The binder covers a surface of β-strands and adjoining loops on bacterial small ribosomal subunit protein uS17, where charged side chains lie among exposed hydrophobic ones. It is an antibody Fv with a heavy chain (HC) and a light chain (LC), each numbered sequentially rather than by an antibody scheme. All structures and binding effects described here are computed predictions, with no laboratory measurement behind them.

Target sequence: MTDKIRTVQGRVISDKMDKSFTIAIERKVKHPLLGKFIRRTTKLHVHDENNEARLGDWVEIKECRPVSKTKSWTLVRVVEKATIA

Starting design: VH: EVQLQESGPSLVKPSQTLSLTCSVTGDSNPRSIWSWIRKFPGNKLEYMGYILLPEYAIYHPSLKSRISITRDTSKNQHYLQLSSVTTEDTATYYCANYPAEYWGEGTLVTVSA VL: DIVLTQSPATLSVTPGDSVSLSCRASQSIRDSLHWYQQKSHESPRLLIKYAKTLLSGIPSRFSGSGSGTDFTLSINSVETEDFGMYFCQQQYSEPLTFGGGTKLEIK

Co-folded model of the target and the binder:
Amino acid sequence: MTDKIRTVQGRVISDKMDKSFTIAIERKVKHPLLGKFIRRTTKLHVHDENNEARLGDWVEIKECRPVSKTKSWTLVRVVEKATIA
Amino acid sequence: EVQLQESGPSLVKPSQTLSLTCSVTGDSNPRSIWSWIRKFPGNKLEYMGYILLPEYAIYHPSLKSRISITRDTSKNQHYLQLSSVTTEDTATYYCANYPAEYWGEGTLVTVSA
Amino acid sequence: DIVLTQSPATLSVTPGDSVSLSCRASQSIRDSLHWYQQKSHESPRLLIKYAKTLLSGIPSRFSGSGSGTDFTLSINSVETEDFGMYFCQQQYSEPLTFGGGTKLEIK
């Protein structure tokens, strides 16, 4: 069975560390008791070997390893730089 | 064409909360980042802050304890609240995108007893 | 905080002159420097982003140069509509800051 690499997109909310940044990914999930959708934000630590991403950028990331206790995410590309055209 | 318009009171008493609204037309991108910038008497500009996500904004450190920037994407509006104002907060307040390419017309807010 | 020092504070010229406005940063900001024009009773207008990139609709007589700490806005053959205030703004690190401005006025 062949696993497919999936990517996710989100906003860079911290770029204070060398070769890494924090991304925020917003999702709508169904509230288990209320039955309506609520907003959830997941924060992930992402490896950025070349320091390509900056605060405010919209980026695409991928998982580096199979899901486990310690899993890694790495930058695929900067989708939209914070500068507005 | 993207257009921004500030609205709110032009006179606020000390210790009160200044509340301003920015209404946006011509841009429906939910990933747009929105800013508030003010210009003091004497032509000094201060970048007050900007909102990256509905639940995440970045603020100027000197304002962090009393500023709140929020947005309502369904109304295409974003908001500034500045609490505990003093006469030193008298300024023209602008809303803008990030980086600030499109600016509102600005609204003068005077803080006076 | 990154301080942007603009010089001169006031620049008096005759239309047709070519001018250069200086912005110096207190530390390297790479190319993360924007230039704004603000005329009397108007909102600021973005002229140049990232030191050198001219915005659409801005006349080609405007140009930007520099990187690191020293930046220059140049206006080739100033026109009467160009008089007003010019501000630089850095987008390299928080807090975002503006320079004190240069007033371009008619001689």
């Amino acid at each position: 069975m062949t696993d497919k690499i999936r990517t996710v997109q989100g906003r860079v909310i911290s770029d204070k560390m060398d070769k890494s940044f924090t991304i925020a990914i917003e999702r709508k999930v169904k509230h288990p008791l209320l039955g309506k959708f609520i907003r959830r934000t997941t924060k992930l630590h992402v490896h950025d070997e070349n320091n390509e991403a900056r605060l405010g950028d919209w980026v695409e990331i991928k998982e580096c390893r199979p899901v486990s206790k310690t899993k890694s995410w790495t930058l695929v590309r900067v989708v939209e730089k914070a500068t507005i055209a | 064409e993207v257009q921004l318009q500030e609205s709110g009171p032009s006179l606020v008493k000390p210790s009160q909360t200044l509340s301003l609204t920015c209404s946006v037309t011509g841009d429906s991108n939910p990933r747009s980042i929105w800013s508030w910038i003010r210009k003091f008497p004497g032509n000094k500009l201060e970048y007050m802050g900007y909102i990256l996500l509905p639940e995440y904004a970045i603020y100027h450190p000197s304002l962090k304890s009393r500023i709140s920037i929020t947005r309502d994407t369904s109304k295409n509006q974003h908001y500034l609240q500045l609490s505990s104002v003093t006469t030193e907060d008298t300024a023209t307040y602008y809303c803008a995108n990030y980086p600030a390419e499109y600016w509102g017309e600005g609204t003068l807010v005077t803080v006076s007893a | 905080d990154i301080v942007l020092t603009q010089s001169p504070a006031t620049l008096s010229v005759t239309p047709g002159d070519s001018v250069s406005l200086s912005c110096r940063a207190s530390q390297s900001i790479r190319d993360s420097l924007h230039w704004y024009q603000q005329k009397s009773h108007e909102s600021p207008r973005l002229l140049i982003k990232y030191a050198k990139t001219l915005l659409s609709g801005i006349p080609s007589r405007f140009s930007g140069s520099g990187s690191g700490t020293d930046f220059t806005l140049s206006i080739n053959s100033v026109e009467t509509e160009d008089f007003g205030m010019y501000f630089c703004q850095q987008q390299y690190s928080e807090p975002l800051t503006f320079g004190g401005g240069t007033k371009l006025e008619i001689k």

At the start, HC R31, I33, L52 and L53 gather around target R11, with HC R31 and L52 making backbone hydrogen bonds to it. HC Y98, HC P99 and LC Y50 lie against the target's C-terminal stretch at A82 and T83. Each candidate is made from, and compared with, the best design so far, called the parent.

## Candidate 1: HC L53->Q

HC L53, in CDR-H2, rests against target R11. For the L53->Q variant, we expect weaker binding than the parent's, and the change is dropped.

The glutamine only grazes target R11, A24, E26 and T41. Elsewhere, HC P99 and LC Y50 lose contact with target T83, while LC K49 meets target I84. A polar amide probably covers the aliphatic part of the target arginine less well than leucine does.

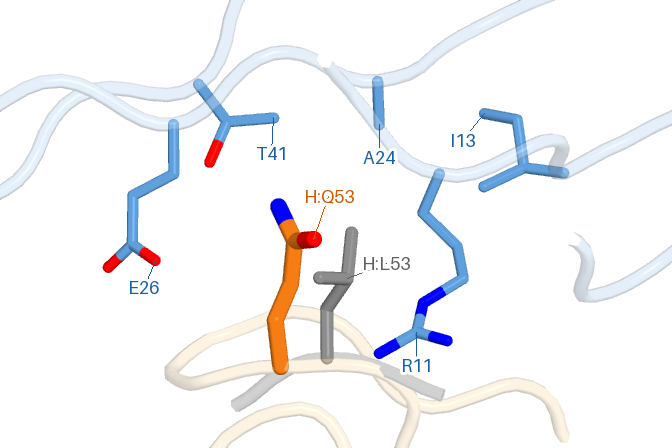
HC L53->Q near target R11, I13, A24, E26 and T41, with the old side chain gray, the new one orange and target residues blue. The close-ups each come from a single predicted structure, whose polar contacts are dashed; the text goes by what most predictions agree on, which may be fewer bonds.

## Candidate 2: HC E55->S

HC E55, also in CDR-H2, makes only glancing contact with target R39 and T41. Predicted binding improves after E55->S, and this candidate becomes the parent.

The serine hydrogen-bonds to target E26 and T41 and adds a backbone hydrogen bond with E26. LC K49 also gains contact with target I84. A small, neutral hydroxyl likely suits the acidic target E26 better than a second carboxylate does.

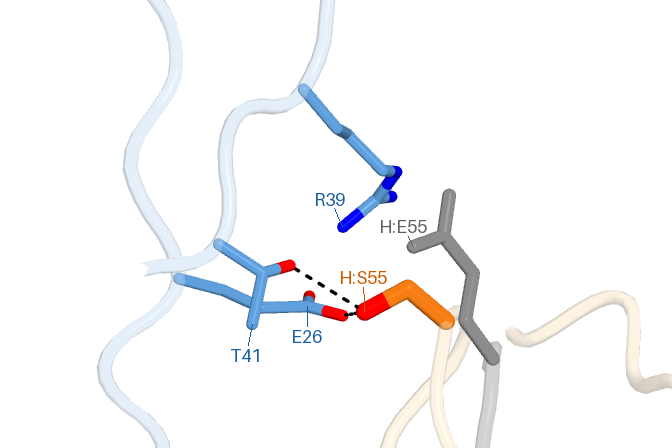
HC E55->S with target E26, R39 and T41.

## Candidate 3: HC L53->N and HC Y56->E

In the parent's CDR-H2, L53 contacts target R11, A24 and E26, and Y56 lies against target I13 and K43. The computed outcome of L53->N with Y56->E is a large loss of binding, so the parent stays.

No reliable bound arrangement emerges, leaving the new contacts unknown. Exchanging both packing residues for smaller polar ones plausibly removes too much nonpolar surface, but their effects cannot be separated.

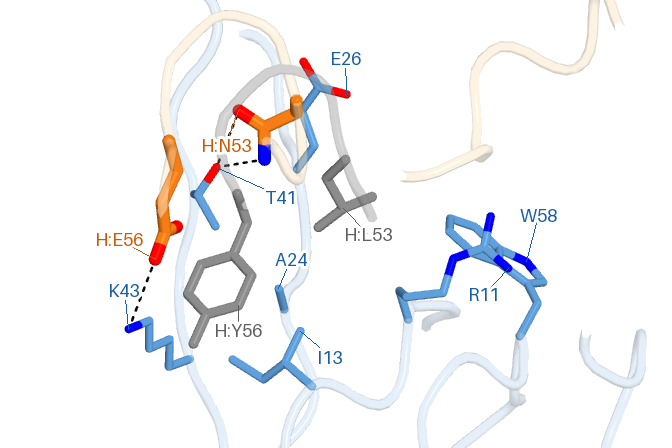
HC L53->N and Y56->E with target R11, I13, A24, E26, T41, K43 and W58.

## Candidate 4: LC S32->D

Consider LC S32->D in CDR-L1, where the serine just brushes target R54. It makes little difference to predicted binding and is not kept.

The aspartate forms a salt bridge with target R54. LC R30 gains another with target D15, but also approaches the like charge of target R54. That repulsion, or the cost of stripping water from the charges, may cancel the gains.

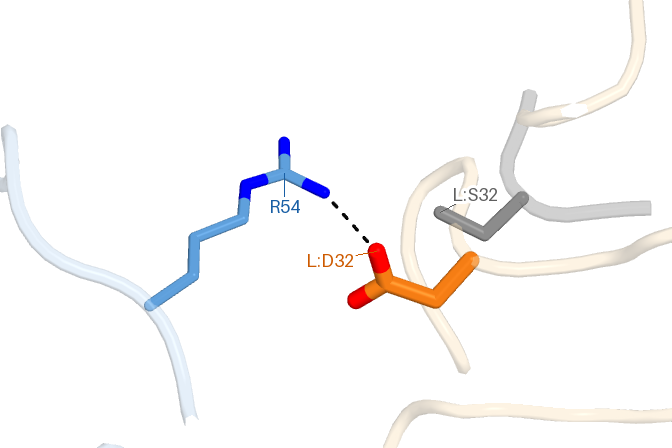
LC S32->D beside target R54.

## Candidate 5: LC Y92->E

LC Y92, in CDR-L3, has no persistent target contact in this parent. The Y92->E form is predicted to grip the target about as tightly, and the parent is retained.

The glutamate finds no partner either, and LC R30 again sits close to target R54. Exchanging one unengaged side chain for another probably matters little.

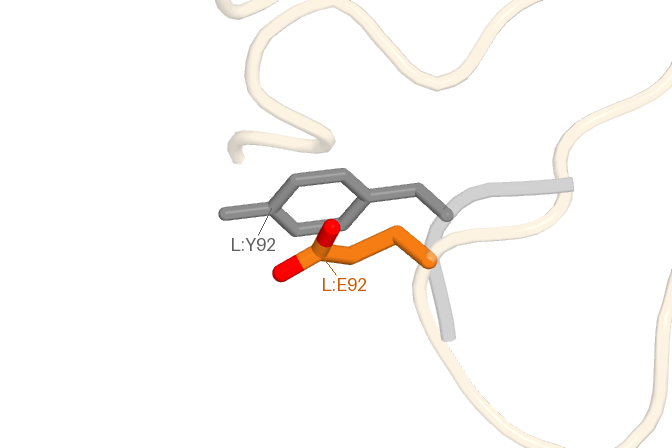
LC Y92->E, with no target residue near enough to be drawn.

## Candidate 6: HC N29->D and HC Y98->E

HC N29 in CDR-H1 hydrogen-bonds to target E80, and HC Y98 in CDR-H3 touches target A82. Once both changes are made, the binder is expected to hold the target about as tightly as the parent does. Neither is carried forward.

Both contacts disappear, HC D29 only skims target K81, and the binder shifts. The HC loses contacts with target I13, T41 and T83, while LC R30 meets target N51 and LC Q91 bonds to the backbone of target L55. These LC gains may offset the HC losses.

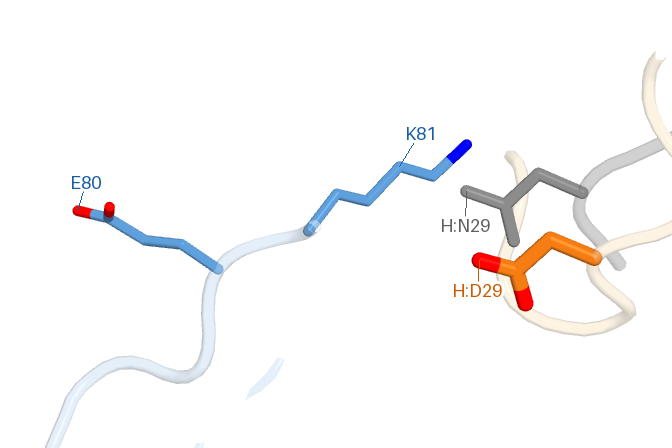
HC N29->D with target E80 and K81.

## Candidate 7: LC Y50->T

LC Y50, in CDR-L2, leans on target T83. For the Y50->T variant, we expect binding on par with the parent's, and the tyrosine stays.

The shorter threonine gives up that contact and scarcely reaches target I84, while LC R30 nears target R54. The ring's contact therefore seems to contribute little.

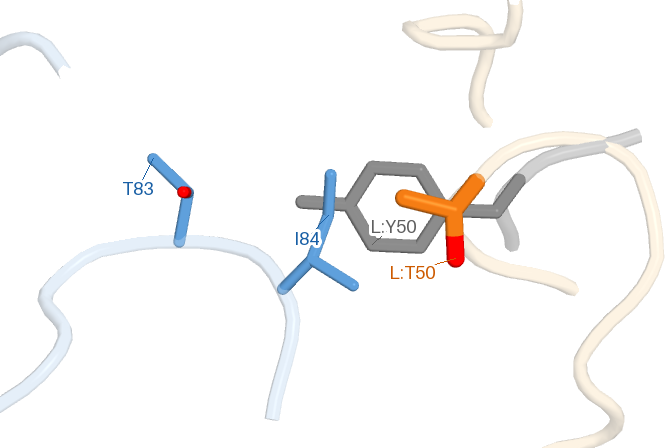
LC Y50->T with target T83 and I84.

## Candidate 8: HC Y98->F

This change removes the hydroxyl from the CDR-H3 ring that touches target A82. Modelled binding after Y98->F is improved, making this the new parent.

The phenylalanine keeps target A82 and also reaches target L55. HC Y56 gains a hydrogen bond to target K43, while LC K49 leaves target I84. The fully nonpolar ring likely settles better against the target leucine, which neither tyrosine nor glutamate engages from this position.

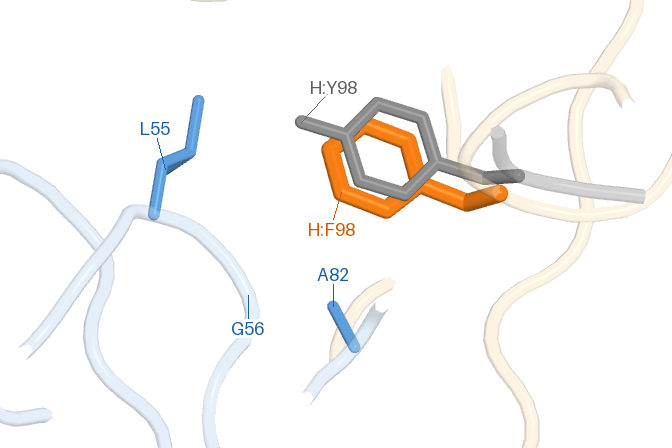
HC Y98->F with target L55, G56 and A82.

## Candidate 9: LC L55->E and LC Y92->R

LC L55 in CDR-L2 has no lasting target contact, whereas LC Y92 now lies along target K16 and hydrogen-bonds to its backbone. The predicted outcome of the pair is essentially no change in binding, and the parent stands.

LC E55 remains unengaged. LC R92 keeps the tyrosine's contacts and adds a salt bridge to target D15 and a hydrogen bond to its backbone. LC E94 pairs with target K16, and LC Q91 bonds to target T83 and the backbone of target L55. Meanwhile, HC S55 loses target T41 and HC P99 loses target A82. The contacts do not readily explain the lack of net gain.

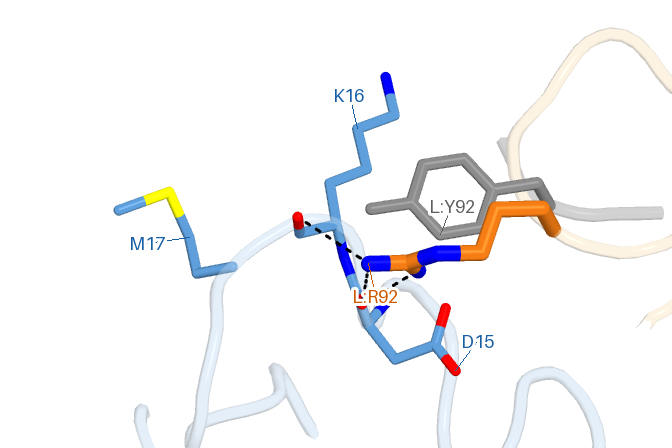
LC Y92->R with target D15, K16 and M17.

## Candidate 10: HC A100->G

Consider HC A100->G, at a CDR-H3 position with no stable target contact. It leaves predicted binding about the same and is not adopted.

The glycine makes no contact of its own. HC E101 now rests against target I84 and bonds to its backbone, while HC P99 loses target A82. A more flexible loop may simply trade one contact for another.

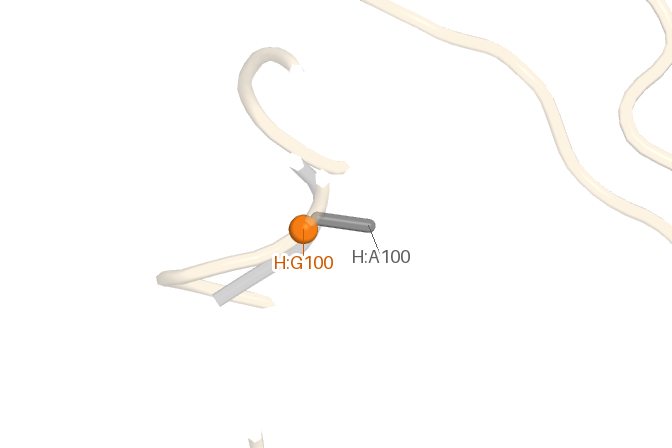
HC A100->G, with no target residue close enough to show.

## Candidate 11: HC L53->F

HC L53 now sits among target R11, A24, E26 and W58. The L53->F form is predicted to grip the target less tightly, so the leucine stays.

The phenylalanine touches the same residues, but HC L52 loses target I13 and HC S55 loses its bond to target T41. The bulkier ring may displace its CDR-H2 neighbours, which suggests that shape matters here as well as hydrophobicity.

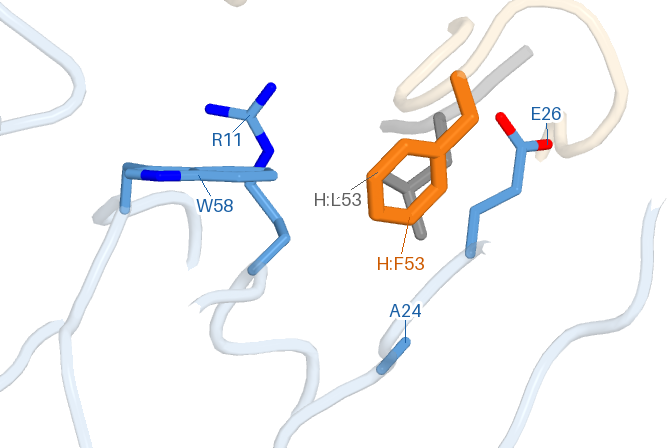
HC L53->F with target R11, A24, E26 and W58.

## Candidate 12: HC L53->M and HC P99->G

HC L53 occupies the same site, and HC P99 in CDR-H3 covers target A82 and T83. Once L53->M and P99->G are made, the binder is expected to hold the target more loosely than the parent does. Both are discarded.

The methionine keeps the leucine's contacts except target W58, and the glycine has no steady partner. Hydrogen bonds to target T41 and K43 also go, although HC E101 reaches target I84. Reduced packing and added flexibility at either position could be responsible.

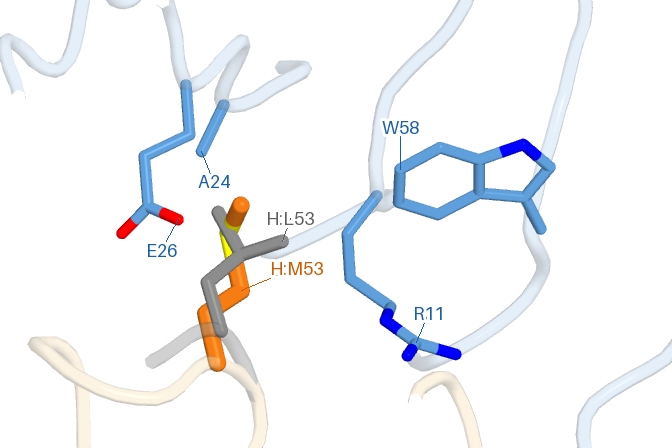
HC L53->M with target R11, A24, E26 and W58.

## Candidate 13: HC Y56->F

HC Y56 lies against target I13 and K43 and hydrogen-bonds to the lysine. For the Y56->F variant, we expect binding comparable to the parent's, and the change is not kept.

The ring preserves the packing, while the bond to target K43 and that from HC S55 to target T41 are lost. The ring thus appears to matter more than its hydroxyl.

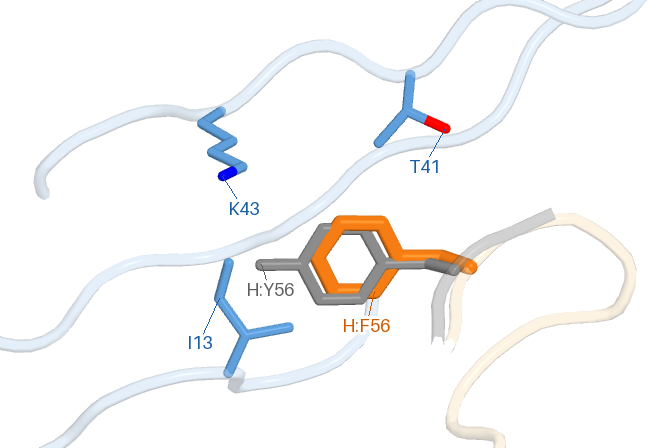
HC Y56->F with target I13, T41 and K43.

## Candidate 14: HC R31->K and HC F98->Y

HC R31 in CDR-H1 makes a backbone hydrogen bond with target R11, lies against target W58 and forms a salt bridge with target E80. HC F98 contacts target L55 and A82. Predicted binding after the two changes is reduced, and the parent remains.

The lysine loses only the salt bridge. The tyrosine loses target L55, and HC Y56 no longer bonds to target K43. Because F98->Y undoes an earlier gain, it could account for the decline alone, so the cost of the lysine is uncertain.

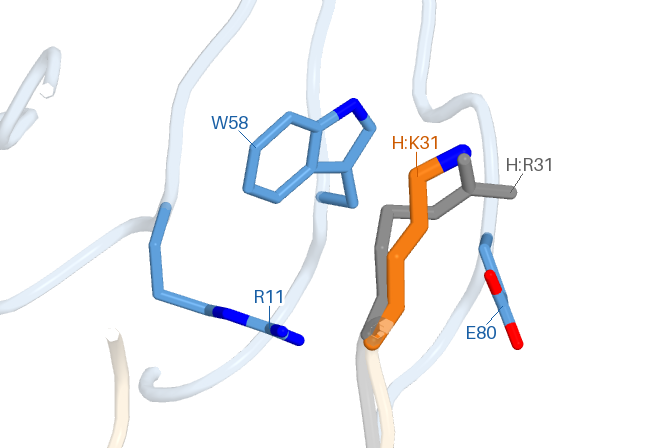
HC R31->K with target R11, W58 and E80.

## Candidate 15: LC Y92->R and LC P95->H

In CDR-L3, LC Y92 contacts target K16 and bonds to its backbone, while LC P95 has no consistent target contact. The computed outcome of Y92->R with P95->H is an improvement in binding, and both are kept.

As in candidate 9, the arginine bonds to the backbone of target D15 and K16 and forms a salt bridge with D15. LC E94 again pairs with target K16, LC Q91 bonds to the backbone of target L55, and the same HC contacts are lost. This time LC E94 also rests against target L55. The histidine does not engage the target but may reshape the loop; alternatively, LC L55->E may mask a benefit of the arginine in candidate 9. Neither change is tested alone.

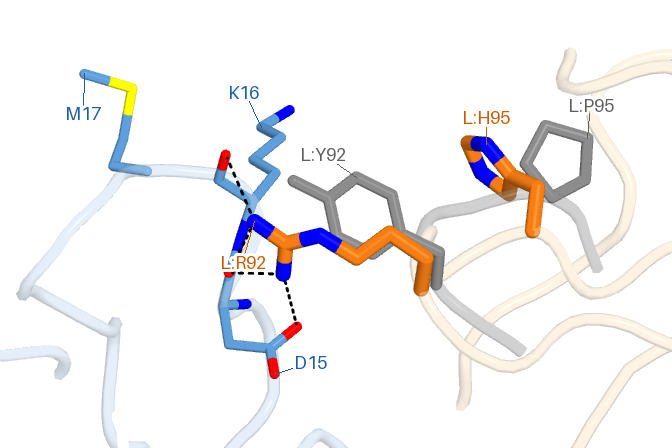
LC Y92->R and P95->H with target D15, K16 and M17.

## What the predictions favor

Candidate 15 is the best design overall, carrying HC E55->S, HC Y98->F, LC Y92->R and LC P95->H. Its predicted binding is far better than the starting design's, with moderate confidence in the modelled interface.

Final design: VH: EVQLQESGPSLVKPSQTLSLTCSVTGDSNPRSIWSWIRKFPGNKLEYMGYILLPSYAIYHPSLKSRISITRDTSKNQHYLQLSSVTTEDTATYYCANFPAEYWGEGTLVTVSA VL: DIVLTQSPATLSVTPGDSVSLSCRASQSIRDSLHWYQQKSHESPRLLIKYAKTLLSGIPSRFSGSGSGTDFTLSINSVETEDFGMYFCQQQRSEHLTFGGGTKLEIK

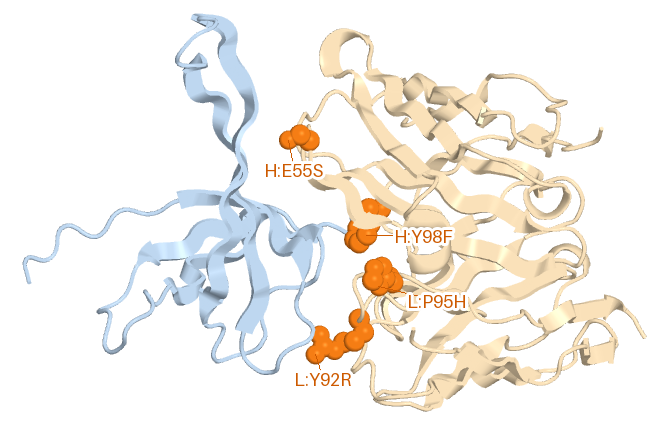
The final complex, with the target pale blue, the binder pale orange and the side chains that differ from the start as orange spheres.

On the target's strands, the predictions favor leucine at HC 53 against target R11 and W58, a small hydrogen-bonding residue at HC 55 facing target E26, and an aromatic ring at HC 56 over target I13 and K43. Arginine at HC 31 preserves the salt bridge to target E80, though its separate value is untested. On the loops, they favor a nonpolar ring at HC 98 against target L55 and A82, and arginine at LC 92 facing target D15, when combined with histidine at LC 95.

They disfavor polar or bulkier replacements at HC 53, an acid at HC 55 and, most strongly, small polar residues at HC 53 and 56 together. An added salt bridge, as at LC 32, does not by itself ensure better predicted binding.